# A nanobody against a Lactobacillus PemK/MazF toxin

The target is a type II toxin-antitoxin system PemK/MazF family toxin from an unclassified Lactobacillus: MTTNFNVNDIVDAYVTYFEGEGGKRRPVLVVGRDNDTVDVLKITSKYEGKSKSVKAHRYPLKDWQIEGLSKSSYVDIMAIQKLYIPEQRYMIKRGTITDDDLEGLAKFITKYA

The starting binder is a nanobody (VHH): QVQLQESGGGLVQAGGSLRLSCAASGSTGTSYVMGWYRQAPGKQRELVAHSILDIGTIYADSVKGRFTISRDNAKNTVYLQMNSLKPEDTAVYYCNASSKNGSGKFVDYWGQGTQVTVSS

Folding the sequences together gives this model.
């Protein structure tokens, strides 16, 4: 039996770097689920000092505090990452995206689609 | 490249149901947006439903409450369950996917369409 993580959960998971070897543990938003895999979008607190192109792909969470994040955070829609749950040492649920942020994120994605 | 193939169209009496399927094949991962459009003869193609990842859905007002979009990620397939069909739903239904290509730009992919005909 796999872990009990659902779409719209915000979880801590190990995510590999896009271009290189390695990775780090970070908050992610679960945006898709199949048996042993989840599709996730990375969550980051970094925004200032980034290029306009990078900023254009970062949705500002309005309710980050009640969503289980410790500071102002953004959902990065640049790439969808697929995680294989059995290869994770552990995934920890931090919270669930609110309905308001879910609607905002969905609109943000369709605007840039 | 992503290739989309629709199935499940046909002839049905008013009040009936049909389930359309759209199987995606190709080189890349999950599409950000998948959906259904339709075009009746002499009319513009119109949105029926969008699925934005697994996090959201958008429906045209004319189909709300009657149609349901869903995904099966294991099969790379999107479905449109159409209930309480009306003659006005008669159209060619097209599957659409919006994905990023290798350079990070959004590209639209379209299926060839499947005919749905609703008789009175």
């Amino acid at each position: 039996m796999t872990t009990n993580f659902n779409v719209n959960d915000i979880v801590d998971a190990y995510v590999t770097y896009f271009e290189g070897e390695g990775g780090k543990r970070r908050p992610v938003l679960v945006v898709g689920r199949d048996n042993d895999t989840v599709d996730v979008l990375k969550i980051t607190s970094k925004y200032e000092g980034k290029s306009k192109s990078v900023k254009a792909h970062r949705y500002p969470l309005k309710d980050w505090q009640i969503e289980g994040l410790s500071k102002s955070s953004y959902v990065d829609i640049m790439a969808i990452q697929k995680l294989y749950i059995p290869e994770q040492r552990y995934m920890i649920k931090r919270g669930t995206i609110t309905d308001d942020d879910l609607e905002g994120l969905a609109k943000f994605i369709t605007k840039y689609a | 490249q992503v290739q989309l193939q629709e199935s499940g169209g046909g002839l049905v009496q008013a009040g009936g149901s049909l389930r359309l399927s759209c199987a995606a094949s190709g080189s890349t991962g999950t599409s950000y947006v998948m959906g259904w459009y339709r075009q009746a003869p002499g009319k513009q193609r119109e949105l029926v439903a969008h699925s934005i990842l697994d996090i959201g859905t958008i429906y045209a007002d004319s189909v709300k409450g009657r149609f349901t979009i869903s995904r099966d990620n294991a099969k790379n397939t999107v479905y449109l369950q159409m209930n309480s069909l009306k003659p006005e739903d008669t159209a060619v239904y097209y599957c659409n996917a919006s994905s990023k290509n290798g350079s990070g730009k959004f590209v639209d992919y379209w299926g060839q369409g499947t005919q749905v005909t609703v008789s009175s």

Residues are numbered sequentially along each chain, not by an antibody scheme. All structures here are computed models, and the outcomes are predictions drawn from them rather than measurements.

The site is largely hydrophobic. The binder's CDR2 lies between the target's Val31 strand and the helix carrying Leu102, Leu105 and Ile109. CDR1 meets the target segment from Ile77 to Ile80, while CDR3 reaches target Met78 and the chain's end at Tyr112 and Ala113. Each mutant is compared with the parent sequence, meaning the best design so far.

## CDR2 and its flanking loops

The first mutant is Ile55Trp/Phe106Arg. Binder Ile55 nestles among target Val31, Leu102 and Leu105, and Phe106 rests on target Tyr112 and Ala113. The pair is predicted to be severely damaging, and no reliable binding pose emerges. Tryptophan may be too large for the recess, or arginine too polar for its patch.

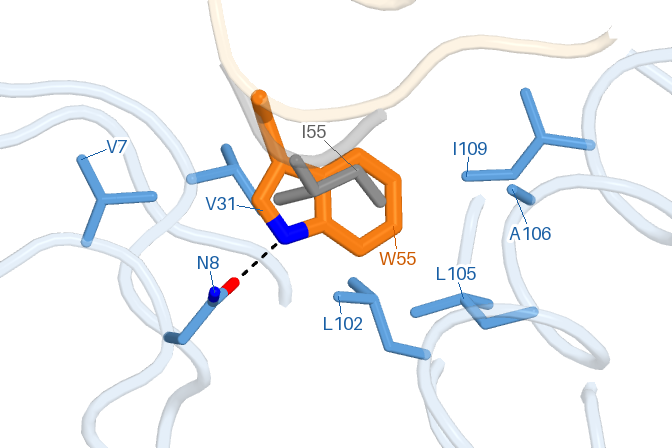
Ile55Trp near target Val31, Leu102 and Leu105, with the old side chain gray, the new one orange and target residues blue. Only one of the repeated predictions is pictured each time, with dashes for its possible hydrogen bonds; the text follows the consensus of the predictions, so the two can differ.

Ile55Thr/Phe106Ile alters the same two hydrophobic contacts with smaller side chains. It underperforms badly in silico and cannot be placed with confidence. Threonine would bring a hydroxyl into a greasy recess and isoleucine gives up an aromatic face; either could be responsible.

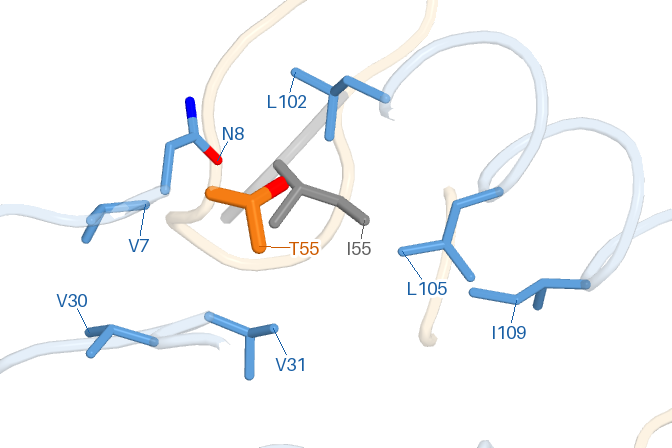
Ile55Thr beside target Val31, Leu102 and Leu105.

In Asp54Leu/Lys100Tyr, the original aspartate touches target Val7 and Gly32 and pairs backbone to backbone with Val31, while the lysine hydrogen-bonds to the backbone of target Met78. This mutant is expected to reduce affinity sharply. With no dependable pose, the contacts cannot say why.

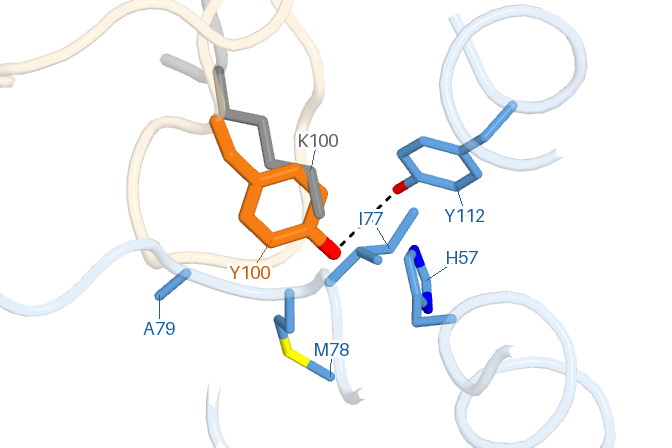
Lys100Tyr with target Ile77, Met78 and Ala79.

Thr30Gln/Tyr32Trp/Leu53Ile/Asp54Thr changes Asp54 along with binder residues that surround target Ile80. Thr30 also hydrogen-bonds to target Asp39, Tyr32 bonds to the target backbone from Ile77 to Ala79, and Leu53 touches target Val31. The set is predicted to be very harmful, leaving the pose uncertain. Losing the tyrosine hydroxyl is one possible cause.

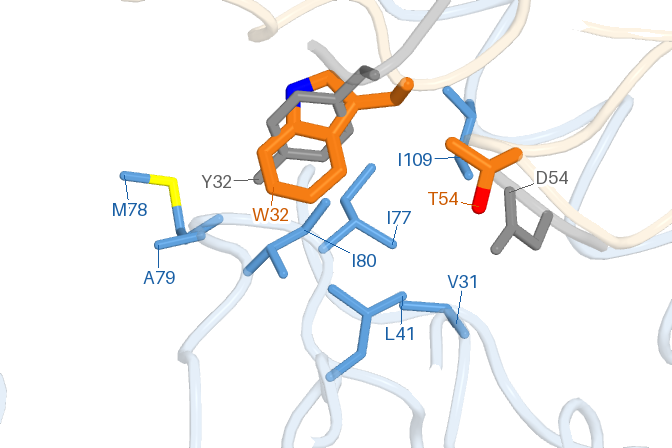
Tyr32Trp and Asp54Thr with target Val31, Ile77 and Ile80.

Leu53Val/Ile55Arg replaces neighbouring binder residues that both lean on target Val31. It is predicted to be strongly deleterious, and no convincing complex forms in the model. Burying a charge beside target Leu102 and Leu105 would probably be costly.

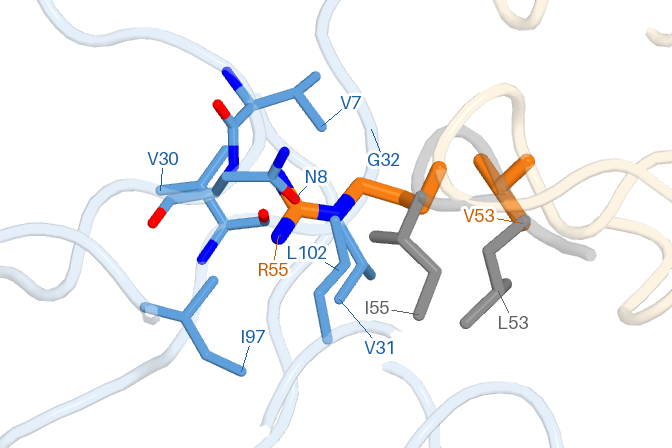
Ile55Arg and Leu53Val laid onto the parent's pose, near target Val7, Val31 and Leu102.

Tyr32Gly/Ile52Asp/Ile55Ala/Phe106Tyr involves binder residues that all touch the target helix, Ile52 doing so at Ile109 and Thr110. In silico it underperforms by a wide margin, without a settled pose. Glycine and alanine remove much nonpolar surface, and aspartate likely suits the helix face poorly.

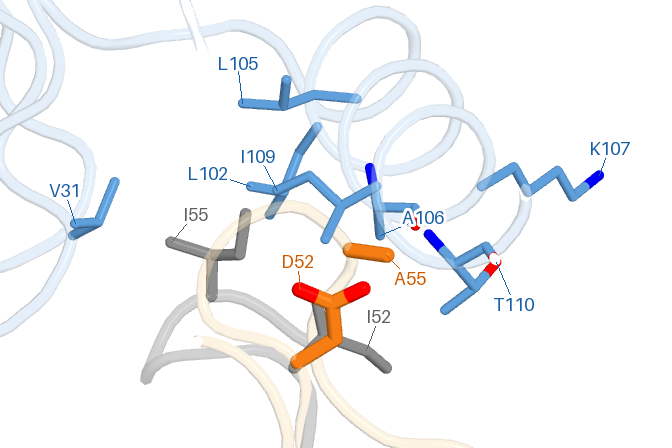
Ile55Ala and Ile52Asp laid onto the parent's pose, with target Leu105, Ile109 and Thr110.

Val33Tyr/Ile52Leu/Leu53Tyr/Lys100Ile changes a valine that only grazes the target helix, plus the binder's contacts with target Ile109, Val31 and Met78. A large reduction in affinity is expected. The pose is unresolved, though the added tyrosines may crowd the interface.

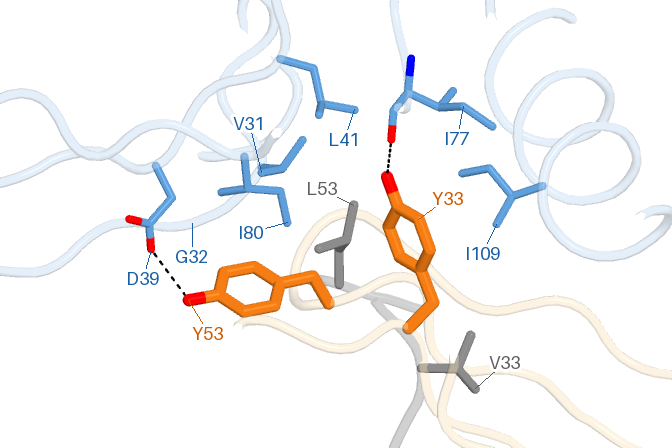
Leu53Tyr and Val33Tyr amid target Val31, Ile80 and Ile109.

## Around target Met78 and Ile80

Thr30Ile/Lys100Leu exchanges the binder's hydrogen-bonding groups at target Asp39 and the Met78 backbone for aliphatic side chains. It is predicted to be beneficial and becomes the parent sequence. Ile30 sits against target Ile80, and Leu100 against target Met78, which binder Phe106 now also reaches. Binder Tyr32 loses its bonds to target Met78 and Ala79, and Leu53 leaves target Ile80. The nonpolar packing seems to outweigh these losses, although the two substitutions' shares cannot be separated here.

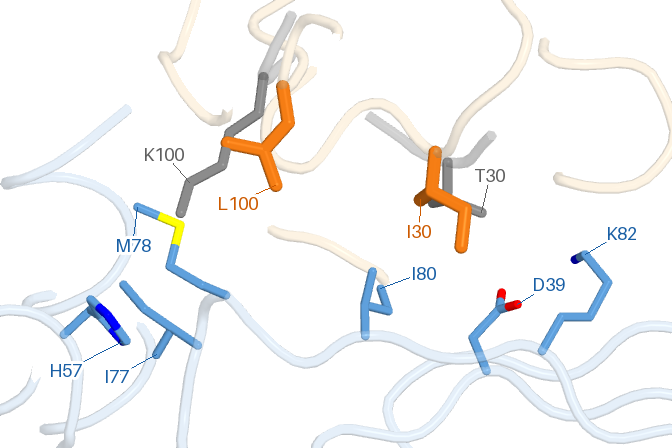
Thr30Ile and Lys100Leu with target Asp39, Met78 and Ile80.

## Along the target helix

Ile30Asn/Ile52Trp replaces the isoleucine on target Ile80 and the one against target Ala106, Ile109 and Thr110. The mutant is predicted to be highly damaging and yields no trustworthy pose. An indole may not fit against the helix, and asparagine would offer target Ile80 little.

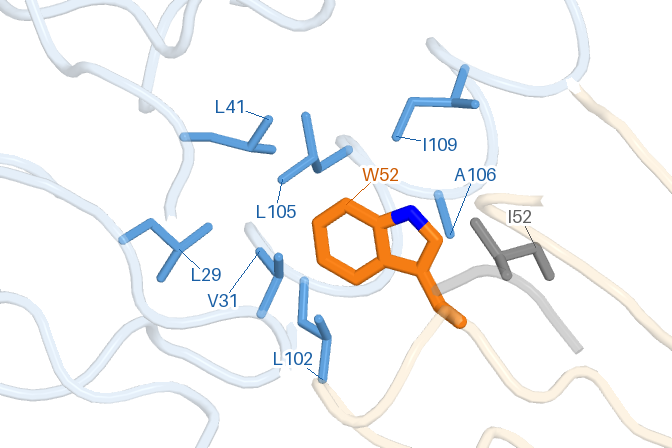
Ile52Trp near target Leu105, Ala106 and Ile109.

Gly56Tyr/Ser99Gln changes two binder residues that have no consistent contact with the target. It is expected to enhance affinity, and both substitutions are carried forward. Tyr56 lies across target Leu102, Glu103 and Ala106, and binder Ile55 gains target Asn8. Since Gln99 still makes no steady contact, the ring's coverage of the helix is the likelier explanation, though it is not tested alone.

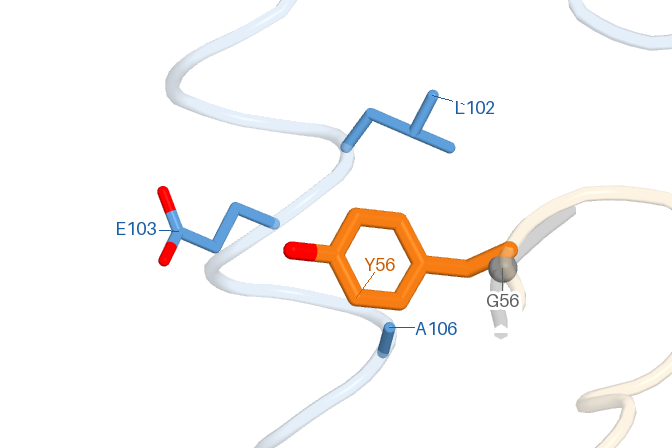
Gly56Tyr with target Leu102, Glu103 and Ala106.

Ile30Phe/Ile52Leu/Ile55Val/Phe106Leu reshapes the side chains on target Ile80, Ile109, Val31 and Tyr112, respectively, keeping each hydrophobic. It underperforms severely in silico, with no well-defined pose. Shape apparently matters as well as greasiness in at least one of these places.

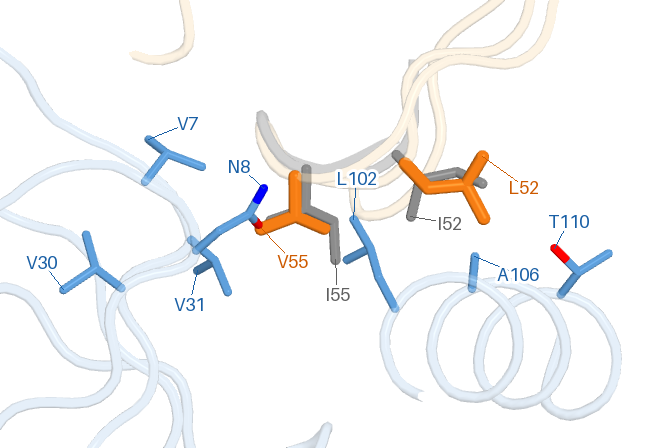
Ile55Val and Ile52Leu beside target Val31, Leu102 and Ala106.

Ile52Val/Ser98Val shortens the isoleucine on target Ala106, Ile109 and Thr110, and replaces a serine touching target Ala113. The result is predicted to be neutral, so the parent sequence stays. Val52 lets go of only target Thr110, and Val98 keeps the serine's contact, suggesting that the important packing survives.

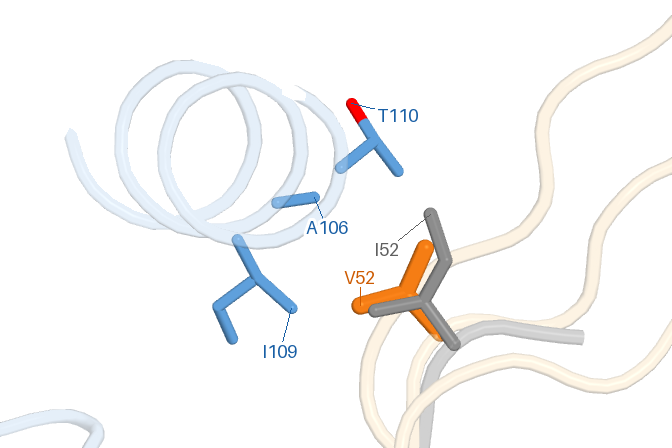
Ile52Val against target Ala106, Ile109 and Thr110.

Ile52Val/Gly104Asn combines the same shortening with a change to a glycine that just brushes target Met78. It is predicted to be harmless but brings no gain, and is not kept. Val52 sits as before and Asn104 remains marginal. A second neutral pairing suggests that isoleucine's extra methyl group is dispensable.

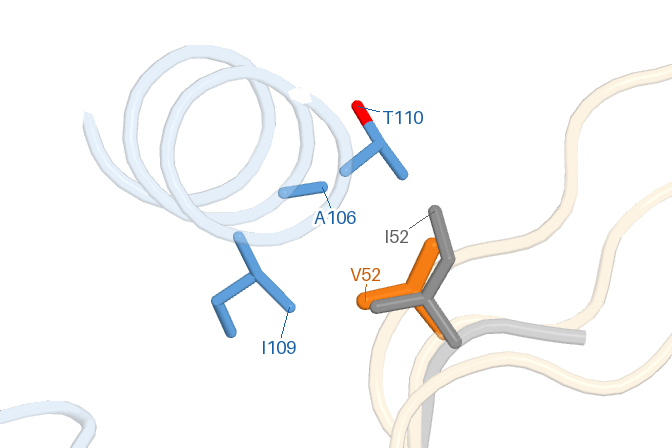
Ile52Val in this mutant, with target Ala106, Ile109 and Thr110.

## The aromatic contacts and their neighbours

Tyr56Ile/Phe106Leu puts aliphatic side chains in place of the ring on target Leu102, Glu103 and Ala106 and the ring on target Tyr112 and Ala113. Affinity is expected to fall steeply. Ile56 scarcely reaches target Ala106. Leu106 keeps its partners, adding target Ile109 and a backbone hydrogen bond with Tyr112, and the backbone of binder Gly104 bonds to target His57. Lost coverage at position 56 therefore looks the more plausible cause, without clearing Leu106.

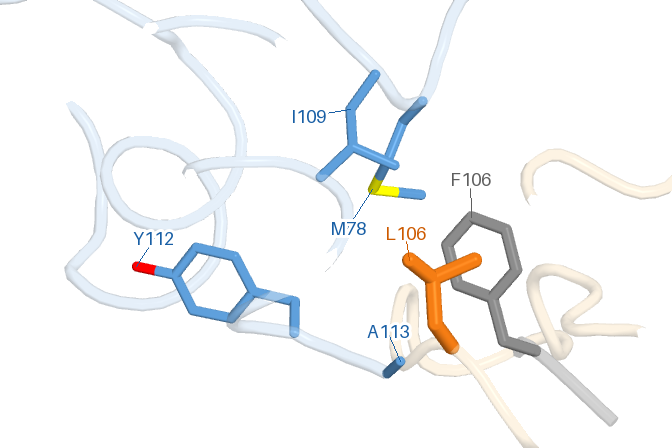
Phe106Leu with target Ile109, Tyr112 and Ala113.

In Tyr32Trp/Asp54Phe, the outgoing tyrosine bonds to the target Ile77 backbone and touches Ile80 and Ile109, while the aspartate lies by target Val7 and Gly32. The mutant is predicted to be strongly deleterious. Yet Trp32 reaches target Leu41, Phe54 keeps the backbone pairing and presses on target Val31, and binder Asn73 bonds to target Asp39. The missing tyrosine hydrogen bond, or strain from the larger rings, may cancel those gains.

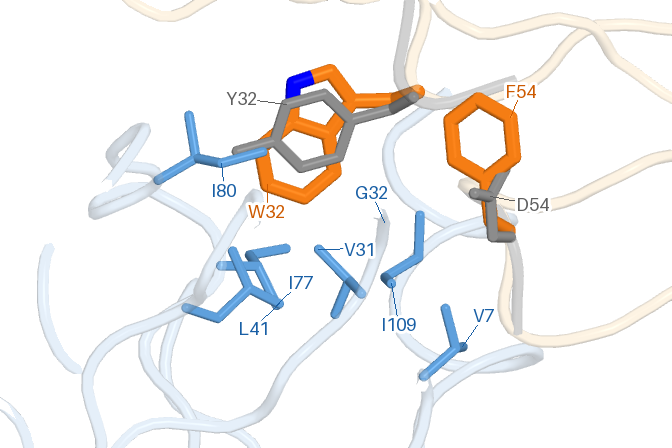
Tyr32Trp and Asp54Phe with target Val7, Val31, Leu41 and Ile77.

Val33Ile/Ile52Val/Ile58Glu/Gly104Val again shortens Ile52 on the helix. Of the other binder residues, Val33 touches target Ala113, Ile58 has no steady partner and Gly104 skims target Met78. This mutant outperforms the parent sequence in silico and takes its place. Ile33 now meets target Thr110, the very residue Val52 gives up, so the two may fit the helix in complementary fashion. Glu58 and Val104 gain no contacts, but indirect contributions remain possible.

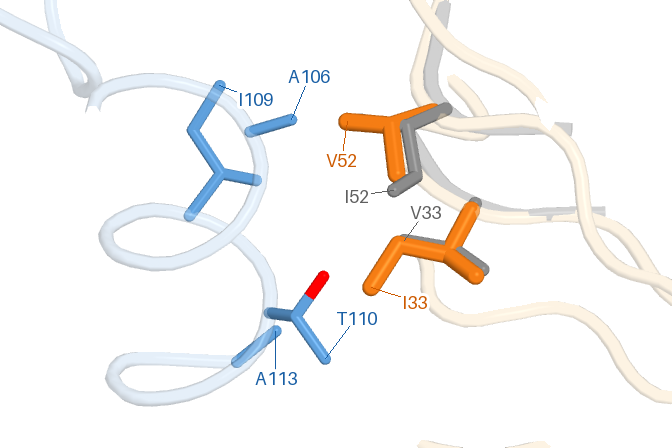
Ile52Val and Val33Ile along target Ala106, Ile109, Thr110 and Ala113.

## CDR3 and the edges of the site

Ile30Leu/Tyr56Phe/Leu100Ser/Phe106His alters the binder's contacts with target Ile80, with Glu103 and Ala106, and with the patch formed by Met78, Tyr112 and Ala113. It is predicted to be very harmful, and the pose shifts. Leu30 loses steady contact and Phe56 keeps only target Ala106. Ser100 moves to target Ala113, while His106 hydrogen-bonds to the target Thr110 backbone. The more polar CDR3 probably no longer holds the loop against the methionine.

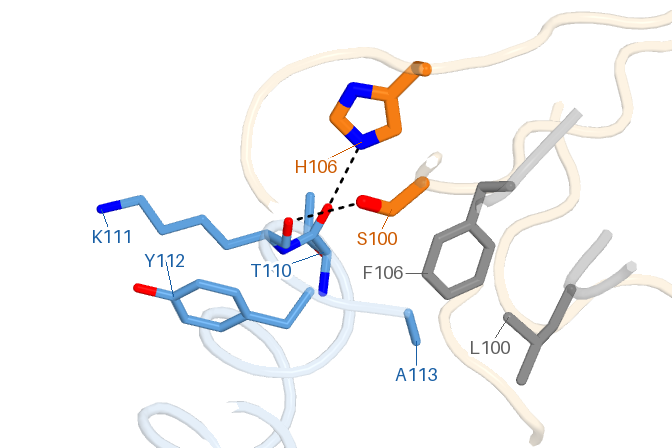
Phe106His and Leu100Ser near target Thr110, Tyr112 and Ala113, with the old binder laid onto the new pose.

Ser103Glu/Val104Gly replaces a serine touching target Phe18 and restores the glycine at the fringe of target Met78. It is predicted to be tolerated, with no advantage, and the parent sequence is unchanged. Glu103 loses the serine's contact and Gly104 stays peripheral, so this tip of the loop appears to contribute little.

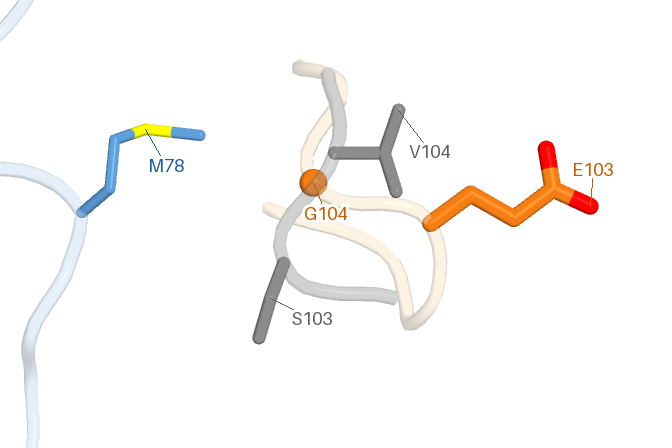
Ser103Glu and Val104Gly near target Met78, with the old binder laid onto the new pose.

Gln99Leu/Leu100Lys changes a glutamine with no steady partner and returns the leucine on target Met78 to lysine. It is expected to reduce affinity and is dropped. Leu99 finds no partner either, while Lys100 touches target Met78 and regains the bond to its backbone. Binder Val104 gains that methionine and Leu53 regains target Ile80, but binder Phe106 loses the methionine. Leucine at position 100 may help seat that ring, though an effect of position 99 cannot be excluded.

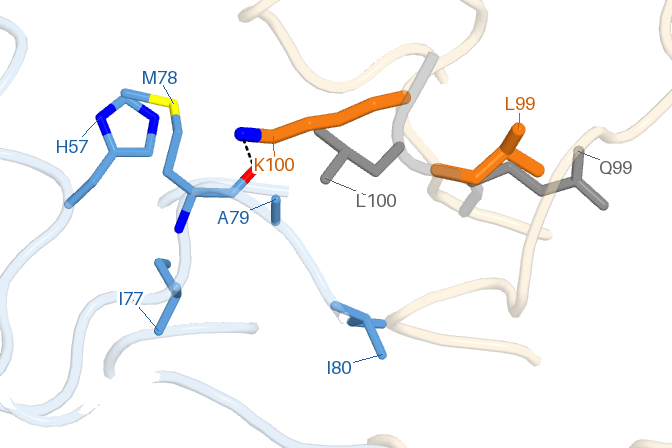
Leu100Lys and Gln99Leu with target Ile77, Met78 and Ile80.

## The interface as a whole

The best design is the Val33Ile/Ile52Val/Ile58Glu/Gly104Val mutant, which inherits Thr30Ile/Lys100Leu and Gly56Tyr/Ser99Gln. It far outperforms the starting nanobody in silico, and its interface is modelled with confidence.

Its sequence is: QVQLQESGGGLVQAGGSLRLSCAASGSTGISYIMGWYRQAPGKQRELVAHSVLDIYTEYADSVKGRFTISRDNAKNTVYLQMNSLKPEDTAVYYCNASQLNGSVKFVDYWGQGTQVTVSS

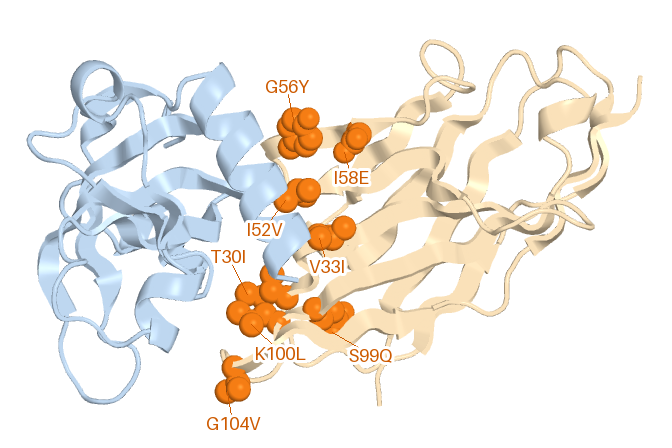
The whole final complex, with the target pale blue, the binder pale orange and side chains that differ from the start as orange spheres.

The predictions favor closely fitted nonpolar side chains along the target helix. In the binder, that means isoleucine at 55 for the recess of target Val31, Leu102 and Leu105, and tyrosine at 56 over target Glu103 and Ala106. Position 52 suits valine or isoleucine against target Ile109, with Ile33 covering target Thr110 alongside the valine. Across the site, they favor Ile30 on target Ile80, and Leu100 with Phe106 around target Met78, the ring also covering target Tyr112 and Ala113.

The best models also retain binder Tyr32 and Asp54, which hydrogen-bond to the target backbone, the former at Ile77 and the latter at Val31 and Arg33. Binder positions 98, 103 and 104 look more forgiving.

The predictions disfavor mutants with bulky or charged residues at 52 or 55, polar replacements at 100 and 106, or substitutions of Tyr32, Asp54 or Tyr56. Because every mutant combines substitutions, these preferences are inferences, but they consistently favor a side chain that fits its patch over one that is merely larger or greasier.